Engineer: The surface this antibody Fv covers, on a DUF3885 domain-containing protein from Clostridium, is a stretch of strands bearing aromatic side chains, bordered by helices and by loops rich in acidic residues.

The target sequence is MTVNQFKEDTITNDLSFFYRDKEYFIFLLNDGYHVGQYDDESNEKVFGKYKDIDKNFNDMIENWFIEDKLLKNIINEIKINY

The starting binder is VH: DVQLQESGPSLVKPSQTLSLTCSVTGDSRSIPFMSWIRKFPGNRLEYMGYVFLFGRTYYNPSLKSRISITRDTSKNQYYLDLNSVTTEDTATYYCANIRRGYWGQGTLVTVSA VL: DIVLTQSPATLSVTPGNSVSLSCRASQSVNSFLHWYQQKSHESPRLLIKYVSFSLSGIPSRFSGSGSGTDFTLSINSVETEDFGMYFCQQYGQGPPTFGGGTKLEIK

In silico complex, binder last:
Amino acid sequence: MTVNQFKEDTITNDLSFFYRDKEYFIFLLNDGYHVGQYDDESNEKVFGKYKDIDKNFNDMIENWFIEDKLLKNIINEIKINY
Amino acid sequence: DVQLQESGPSLVKPSQTLSLTCSVTGDSRSIPFMSWIRKFPGNRLEYMGYVFLFGRTYYNPSLKSRISITRDTSKNQYYLDLNSVTTEDTATYYCANIRRGYWGQGTLVTVSA
Amino acid sequence: DIVLTQSPATLSVTPGNSVSLSCRASQSVNSFLHWYQQKSHESPRLLIKYVSFSLSGIPSRFSGSGSGTDFTLSINSVETEDFGMYFCQQYGQGPPTFGGGTKLEIK
């Protein structure tokens, strides 16, 4: 999937996905992108320092590490559960 | 599928605490946060607040001093407590994930002496 | 808080005709605007999310448009099952808020 398709899905859906047998979530709320891992409270993070959704999205994919990989580098490896 | 069901008393006296439970069945992973919304007589809807997956909350400022929203992950349940109720709190109460459009069927709570 | 003003408050229509329902926000909510239908004694039903994205199972006669502060729900060829209340709801700024609703009723 393209990065633009992924971004649109994060805006229009509450997403979950699997990467290497773990499940993660991405939820866009009124104060930004709330992300994390379902089974690990310590991995919850909020990307919401901008008012602009596009800037928060870019911040999220460029700064959220999943199993030592940036989200932007694994978008084609995740299986989204819509 | 995810199913939401509200439960609790249908009648509460003024000055008491209104306490409701939202029970979730189905795949709860698709419900990362739970909102409470109420519908007053006359069809006005009010967003009350939410609790997020790990306990972080947001409360409508109009209710902030009186509201508590909590969850129990082991029971897959979400709770609403509204303190010091008056007749103005008479409404149908819903639990919902408003972004995905999952709503419970609602429960009417009447506040009356 | 963002005030959503819906107009008209009541819209009387003969089945088969088309209508447009208006929702105006007091400040920009960008595209974080949802439309709900609520029939008597039922829970709200999400029709359209993020201005224009219809949920699965929503009839194609429902469509949404707009951005910023002005939003429209359009219903082409209203059917008898469409009568009821319609609410807009924003989730773009501050606490989520709902409009006051438009009652769609038979003429």
């Amino acid at each position: 999937m393209t990065v633009n398709q992924f971004k649109e899905d994060t805006i229009t859906n509450d997403l979950s996905f699997f990467y290497r047998d773990k499940e993660y979530f991405i939820f866009l709320l009124n104060d930004g992108y709330h992300v994390g891992q379902y089974d690990d409270e310590s991995n919850e993070k909020v990307f919401g320092k901008y008012k602009d959704i596009d800037k928060n999205f870019n911040d999220m994919i460029e700064n959220w590490f999943i199993e030592d990989k940036l989200l932007k580098n694994i978008i084609n490896e995740i299986k989204i559960n819509y | 599928d995810v199913q939401l069901q509200e439960s609790g008393p249908s009648l509460v006296k003024p000055s008491q605490t209104l306490s409701l439970t939202c029970s979730v069945t189905g795949d709860s992973r698709s419900i990362p946060f739970m909102s409470w919304i109420r519908k007053f007589p006359g069809n006005r809807l009010e967003y009350m607040g939410y609790v997020f997956l790990f306990g972080r909350t947001y409360y409508n400022p109009s209710l902030k001093s009186r509201i508590s929203i909590t969850r129990d992950t082991s029971k897959n349940q979400y709770y609403l407590d509204l303190n010091s109720v008056t007749t103005e709190d008479t409404a149908t109460y819903y639990c919902a994930n408003i972004r995905r459009g999952y709503w419970g069927q609602g429960t009417l709570v009447t506040v009356s002496a | 808080d963002i005030v959503l003003t819906q107009s008209p408050a009541t819209l009387s229509v003969t089945p088969g005709n088309s209508v447009s329902l208006s929702c105006r926000a007091s400040q920009s909510v960008n595209s974080f605007l949802h439309w709900y239908q609520q029939k008597s004694h039922e829970s709200p039903r999400l029709l359209i999310k993020y201005v224009s994205f219809s949920l699965s199972g929503i009839p194609s006669r429902f469509s949404g448009s707009g951005s910023g502060t002005d939003f429209t729900l359009s219903i082409n060829s209203v059917e008898t099952e469409d009568f009821g209340m319609y609410f807009c709801q924003q989730y773009g700024q501050g606490p989520p808020t709902f409009g006051g609703g438009t009652k769609l009723e038979i003429k």

How do the two fit together?

Analyst: Every structure and outcome here is computed rather than measured, so real binding may differ. Numbering is sequential along each chain, and binder residues are marked VH or VL.

VH F52, L53 and F54 gather around target F25, while VH P32 rests on target F27. VH R29, R56 and R99 form salt bridges with target E23, E44 and D14, respectively. VL Y50 lies against target I11 and T12.

Engineer: Does VH F54→T + VL G94→R make the association less stable?

Analyst: Yes, the predicted association is less stable. VH F54 packs against target F25, D40, E41 and E44, and the backbone of VL G94 hydrogen-bonds to target N30. The variant has no reliable pose to compare. Losing the aromatic ring may hurt, but this round cannot separate the swaps, and both are dropped.

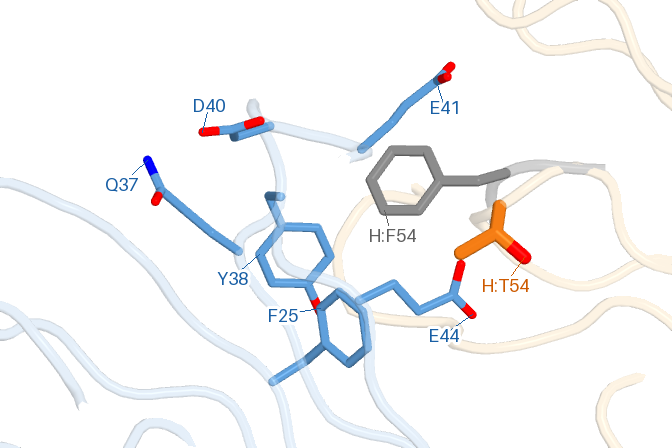
VH F54→T laid onto the earlier pose near target F25, Y38, E41 and E44, with the old side chain gray, the new one orange and target residues blue. Throughout, dashed lines are the polar contacts of just the one model drawn; the text goes by what most predictions agree on, which may be fewer bonds.

Engineer: How's binding affected by VH L53→R + VL F32→Y?

Analyst: Negatively, in the prediction. VH L53 sits against target F25 and Y38, and VL F32 against target L28 and I53. Adding a charge or a hydroxyl to these greasy contacts could be costly, though the variant cannot be placed with confidence. The starting design remains the current lead.

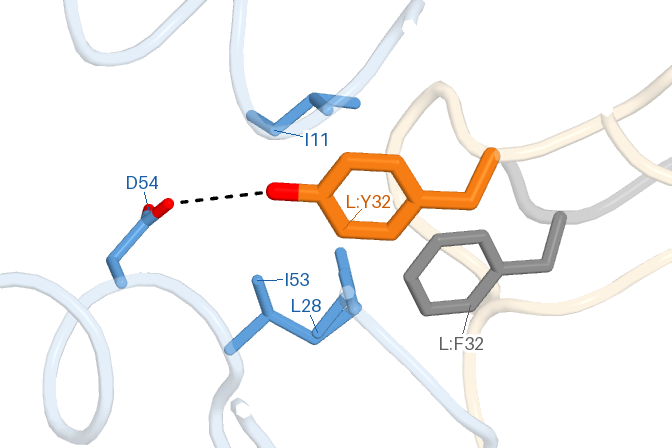
VL F32→Y beside target I11, L28, I53 and D54.

Engineer: Does binding survive VL G92→Y intact?

Analyst: Yes, it is predicted to stay about the same. Glycine and tyrosine both only graze target N30, so the ring adds no useful contact. Elsewhere, the VH R29 backbone loses its hydrogen bond to target Y38. The swap is not kept.

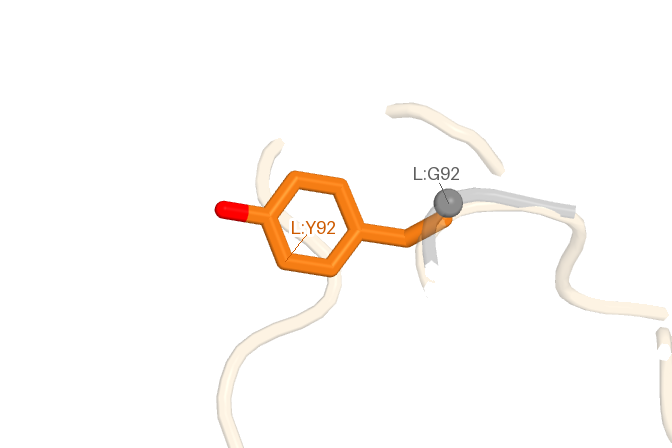
VL G92→Y, with no target residue near enough to draw.

Engineer: What's the verdict on VH L53→I?

Analyst: Neutral, with expected binding essentially unchanged. Leucine touches target F25 and Y38, whereas isoleucine finds no consistent partner. That suggests this CDR-H2 contact contributes little. Leucine stays.

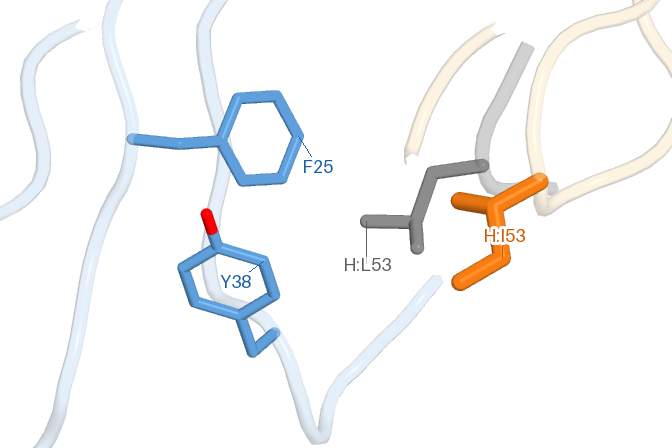
VH L53→I beside target F25 and Y38.

Engineer: Does VH L53→W compromise recognition of the target?

Analyst: No, modelled recognition is about the same. Tryptophan gives up target F25 but still lies against target Y38 and hydrogen-bonds to its backbone. The position seems to accept hydrophobic side chains of different sizes without rewarding bulk, and the current lead stands.

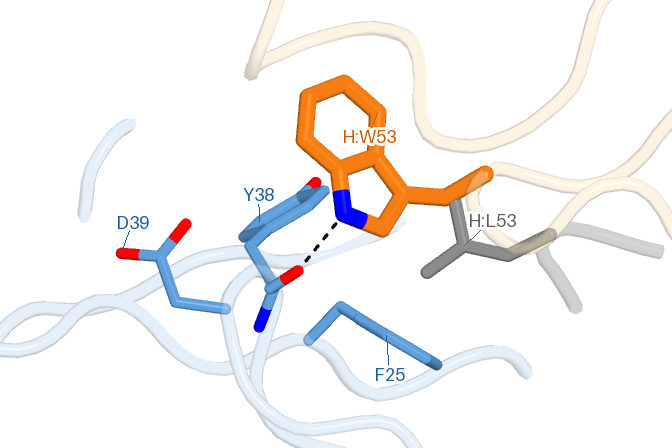
VH L53→W beside target F25, Y38 and D39.

Engineer: Summarise the binding consequence of VL Y91→A.

Analyst: Enhanced binding is predicted. The CDR-L3 tyrosine only brushes target L28 and N30, while alanine makes a backbone hydrogen bond to target N30. Other contacts shift: VH P32 reaches target D14 and VL N30 reaches target K51, although VL F32 leaves target L28. Removing an underused ring may let the loops settle better. This becomes the current lead.

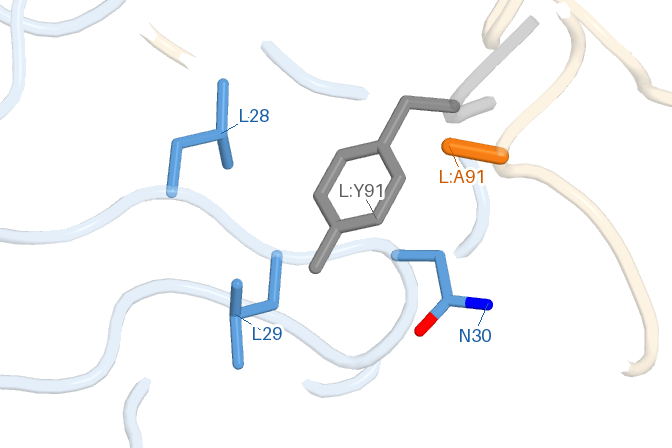
VL Y91→A beside target L28, L29 and N30.

Engineer: Does VH P32→L + VL F53→Y destabilise the association?

Analyst: No, the computed association becomes more stable. In CDR-H1, proline touches target D14 and F27, and leucine keeps both while extending to target F25 and Y38. VL position 53 contacts target I11 with either ring. Leucine's fit against the aromatic patch is a plausible explanation, but neither swap is tested alone. Both join the current lead.

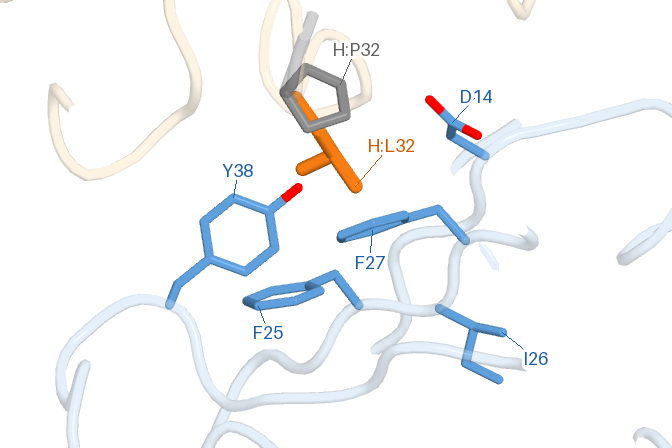
VH P32→L among target D14, F25, F27 and Y38.

Engineer: How does VH R56→K + VL L55→M affect binding?

Analyst: Negatively, as modelled. VH R56 forms salt bridges with target E41 and E44, whereas lysine holds only E44, and nearby VH F52 loses target F25. VL position 55 touches target T12 either way. Arginine's broad charged group may span the acids better, though the methionine could share the blame. Neither is kept.

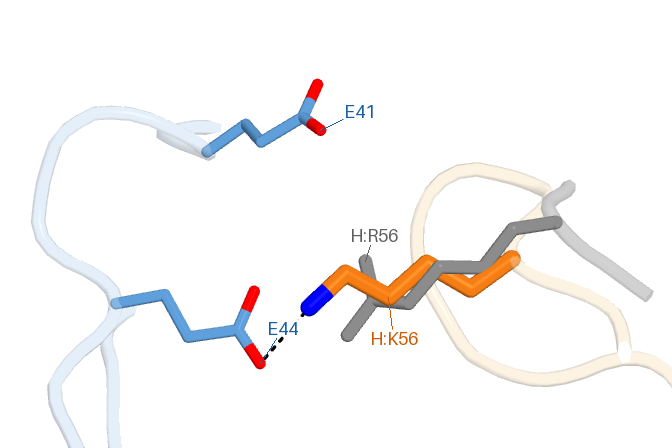
VH R56→K beside target E41 and E44.

Engineer: Does binding come through VH R29→Q + VL Y50→H intact?

Analyst: No, it is predicted to weaken sharply. In the current lead, VH R29 pairs with target E23, while VL Y50 nestles against target I11, L28 and I53 and hydrogen-bonds to the L28 backbone. Glutamine removes the charge, and histidine offers a smaller, more polar ring. Either could matter, and there is no trustworthy new pose to consult. Both are discarded.

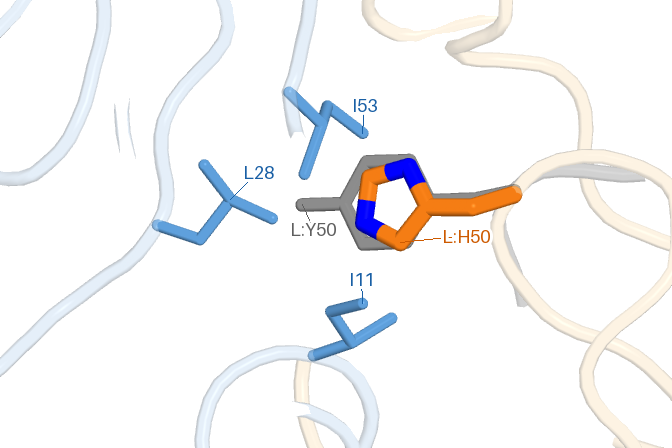
VL Y50→H beside target I11, L28 and I53.

Engineer: What's the verdict on VH L32→K?

Analyst: Strongly unfavourable, with much weaker predicted binding. Lysine keeps target F27 and Y38 but loses D14 and F25. VH F33 and F52 also come away from target F27 and F25, respectively. A charged tip probably sits badly among these rings, even with target D14 nearby. Leucine stays.

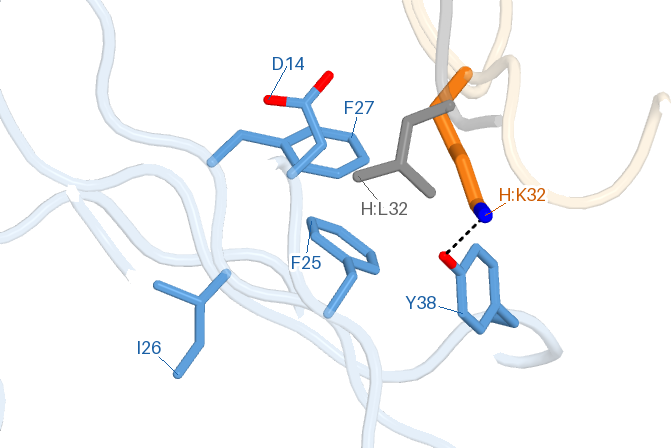
VH L32→K among target D14, F25, F27 and Y38.

Engineer: Does VL K49→F compromise recognition?

Analyst: Yes, recognition is expected to suffer. This framework lysine rests on target T12, while phenylalanine merely skims target I11 and L28. The hydrogen bonds from VH R100 to target N13 and from the VL G92 backbone to target N30 also go. VH R99 gains bonds to the target backbone, apparently without making up the loss. Lysine is retained.

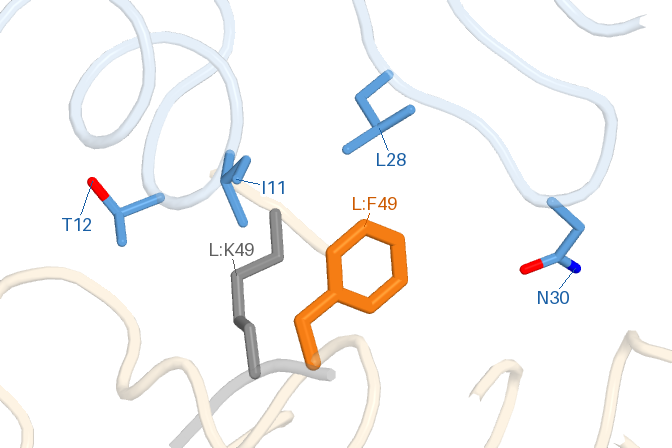
VL K49→F near target I11, T12, L28 and N30.

Engineer: Sum up what VH F54→V does to binding.

Analyst: Greatly reduced binding is predicted. Phenylalanine spans target F25, Y38, E41 and E44, and with valine no dependable pose emerges. This swap comes alone, so it shows that the position matters. A short, branched side chain probably cannot cover the same surface, which also fits the earlier round with threonine. Phenylalanine stays.

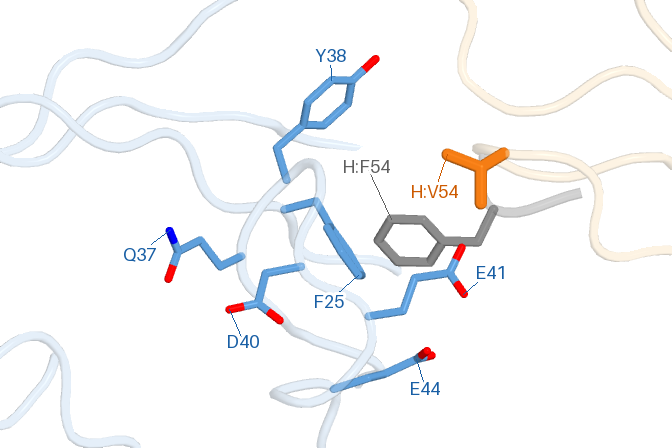
VH F54→V near target F25, Y38, E41 and E44.

Engineer: Does VH L32→W make the association less stable?

Analyst: Yes, modelled stability falls. Tryptophan holds target F27 and Y38 and picks up S16, but loses D14 and F25. As with lysine, VH F33 and F52 lose aromatic contacts. The large ring may crowd its neighbours where leucine fits among them. The current lead is unchanged.

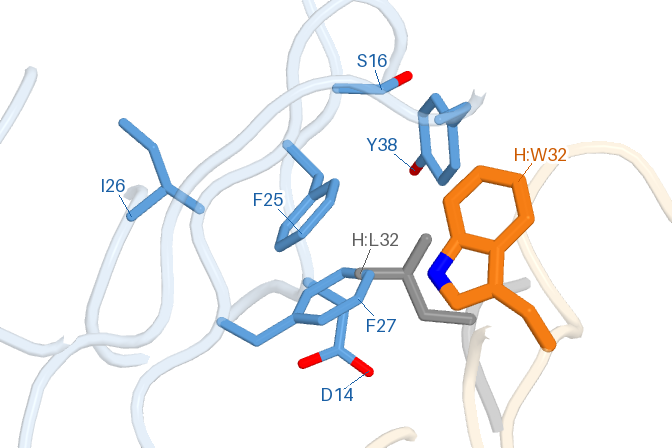
VH L32→W among target D14, S16, F25, F27 and Y38.

Engineer: How's binding affected by VH S30→R?

Analyst: Positively, by prediction. Serine makes only glancing contact, whereas arginine forms salt bridges with target E23 and D39 and lies against Y38. Next door, VH R29 trades its bond to target Y38 for one to the backbone of target N81. The long, positive side chain seems to bring the acidic rim within reach. This becomes the current lead.

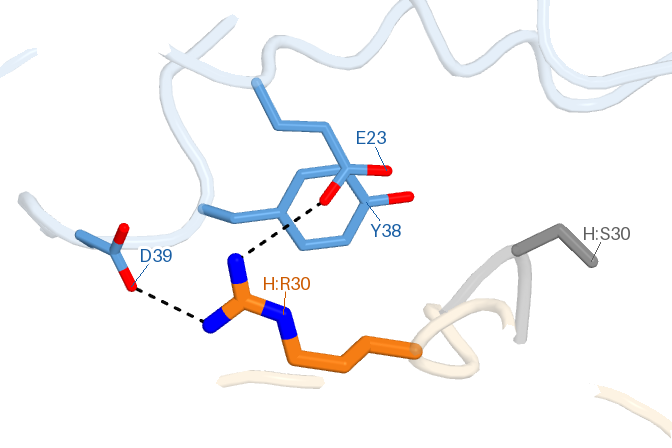
VH S30→R near target E23, Y38 and D39, with the old binder laid onto the new pose.

Engineer: Does binding survive VH L53→I in this new background?

Analyst: Yes, computed binding is about the same. Isoleucine now touches target Y38 but still misses F25. Again, leucine's contact with that ring looks dispensable, but the swap brings no gain and is not carried forward.

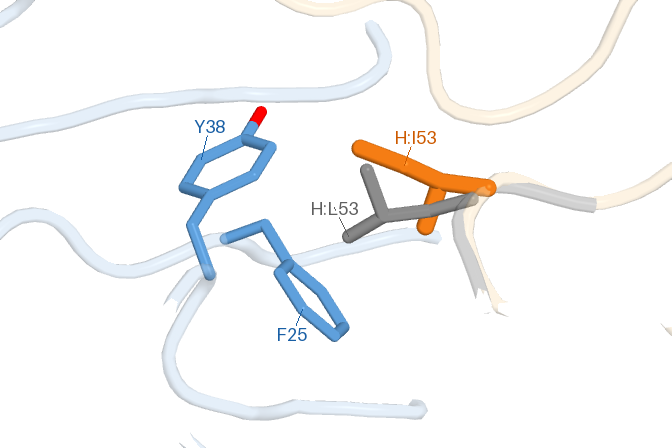
VH L53→I next to target F25 and Y38.

Engineer: What's the verdict on VH F33→V + VL G94→S?

Analyst: Unfavourable, with far weaker binding expected. Valine keeps the phenylalanine's contact with target F27 and adds L29, while VL position 94 has no lasting contact before or after. Those local contacts don't explain the drop. VH R29 loses target N81 and VH R30 loses target Y38, so CDR-H1 may shift, but neither swap can be singled out. Both are dropped.

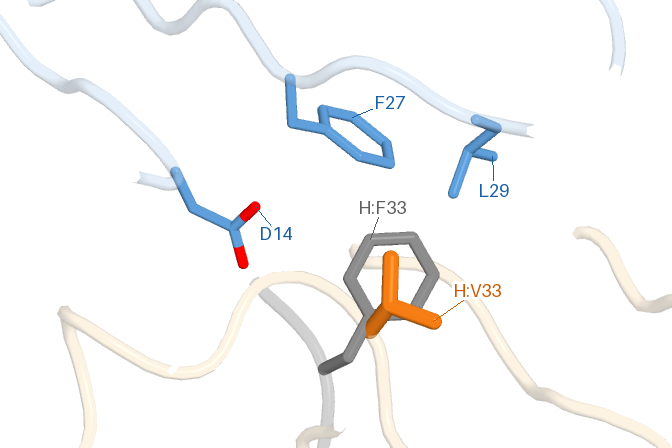
VH F33→V beside target D14, F27 and L29.

Engineer: Does VH R30→K compromise recognition of the target?

Analyst: Yes, predicted recognition is poorer. Lysine leaves target E23, D39 and Y38 for N81 and Y82, hydrogen-bonding to the Y82 backbone. VH R29 takes over the salt bridge to target E23 but lets go of N81. Positive charge alone seems insufficient, and arginine's reach and flat, branched tip probably matter. Arginine stays.

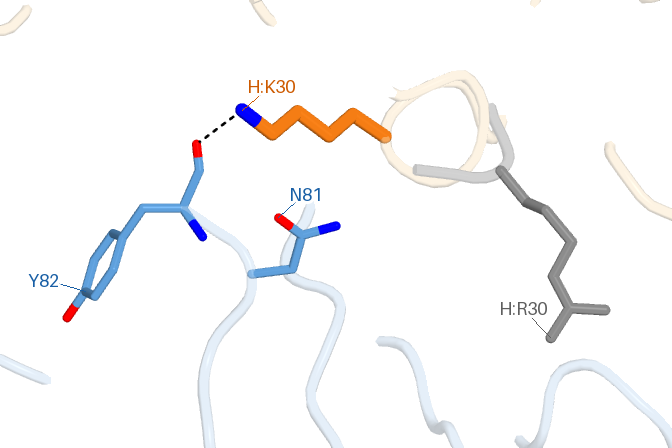
VH R30→K near target N81 and Y82, with the old binder laid onto the new pose.

Engineer: Which design comes out best overall?

Analyst: The one carrying VH S30→R + VH P32→L + VL F53→Y + VL Y91→A. Its predicted binding is far better than the starting design's, with moderate confidence in the modelled interface.

Its sequence is VH: DVQLQESGPSLVKPSQTLSLTCSVTGDSRRILFMSWIRKFPGNRLEYMGYVFLFGRTYYNPSLKSRISITRDTSKNQYYLDLNSVTTEDTATYYCANIRRGYWGQGTLVTVSA VL: DIVLTQSPATLSVTPGNSVSLSCRASQSVNSFLHWYQQKSHESPRLLIKYVSYSLSGIPSRFSGSGSGTDFTLSINSVETEDFGMYFCQQAGQGPPTFGGGTKLEIK

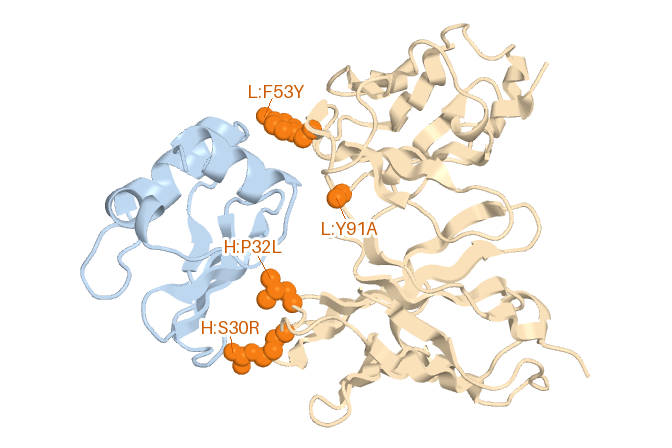
The whole final complex, with the target pale blue, the binder pale orange and side chains that differ from the start as orange spheres.

Engineer: So what does this target want from a binder?

Analyst: The predictions favour hydrophobic cover over target F25, F27 and Y38, supplied by VH L32, F33, F52 and F54. The clearest preferences are for an aromatic ring at VH 54 and a medium-sized, uncharged side chain at VH 32. VH 53 is more forgiving, with leucine, isoleucine and tryptophan faring alike.

Around that patch, they favour arginines facing acids: VH R30 at target E23 and D39, VH R56 at target E44, and VH R99 at target D14. Of these, only VH R30 is tested in isolation. On the light chain, they favour a small residue at VL 91 and lysine at VL 49 beside target T12, while VL Y50 covers target I11, L28 and I53.

They argue against lysine or tryptophan at VH 32, valine at VH 54, lysine at VH 30 and phenylalanine at VL 49. Replacing VH R29, F33 or R56, or VL F32 or Y50, also calls for caution, though that evidence comes only from paired swaps.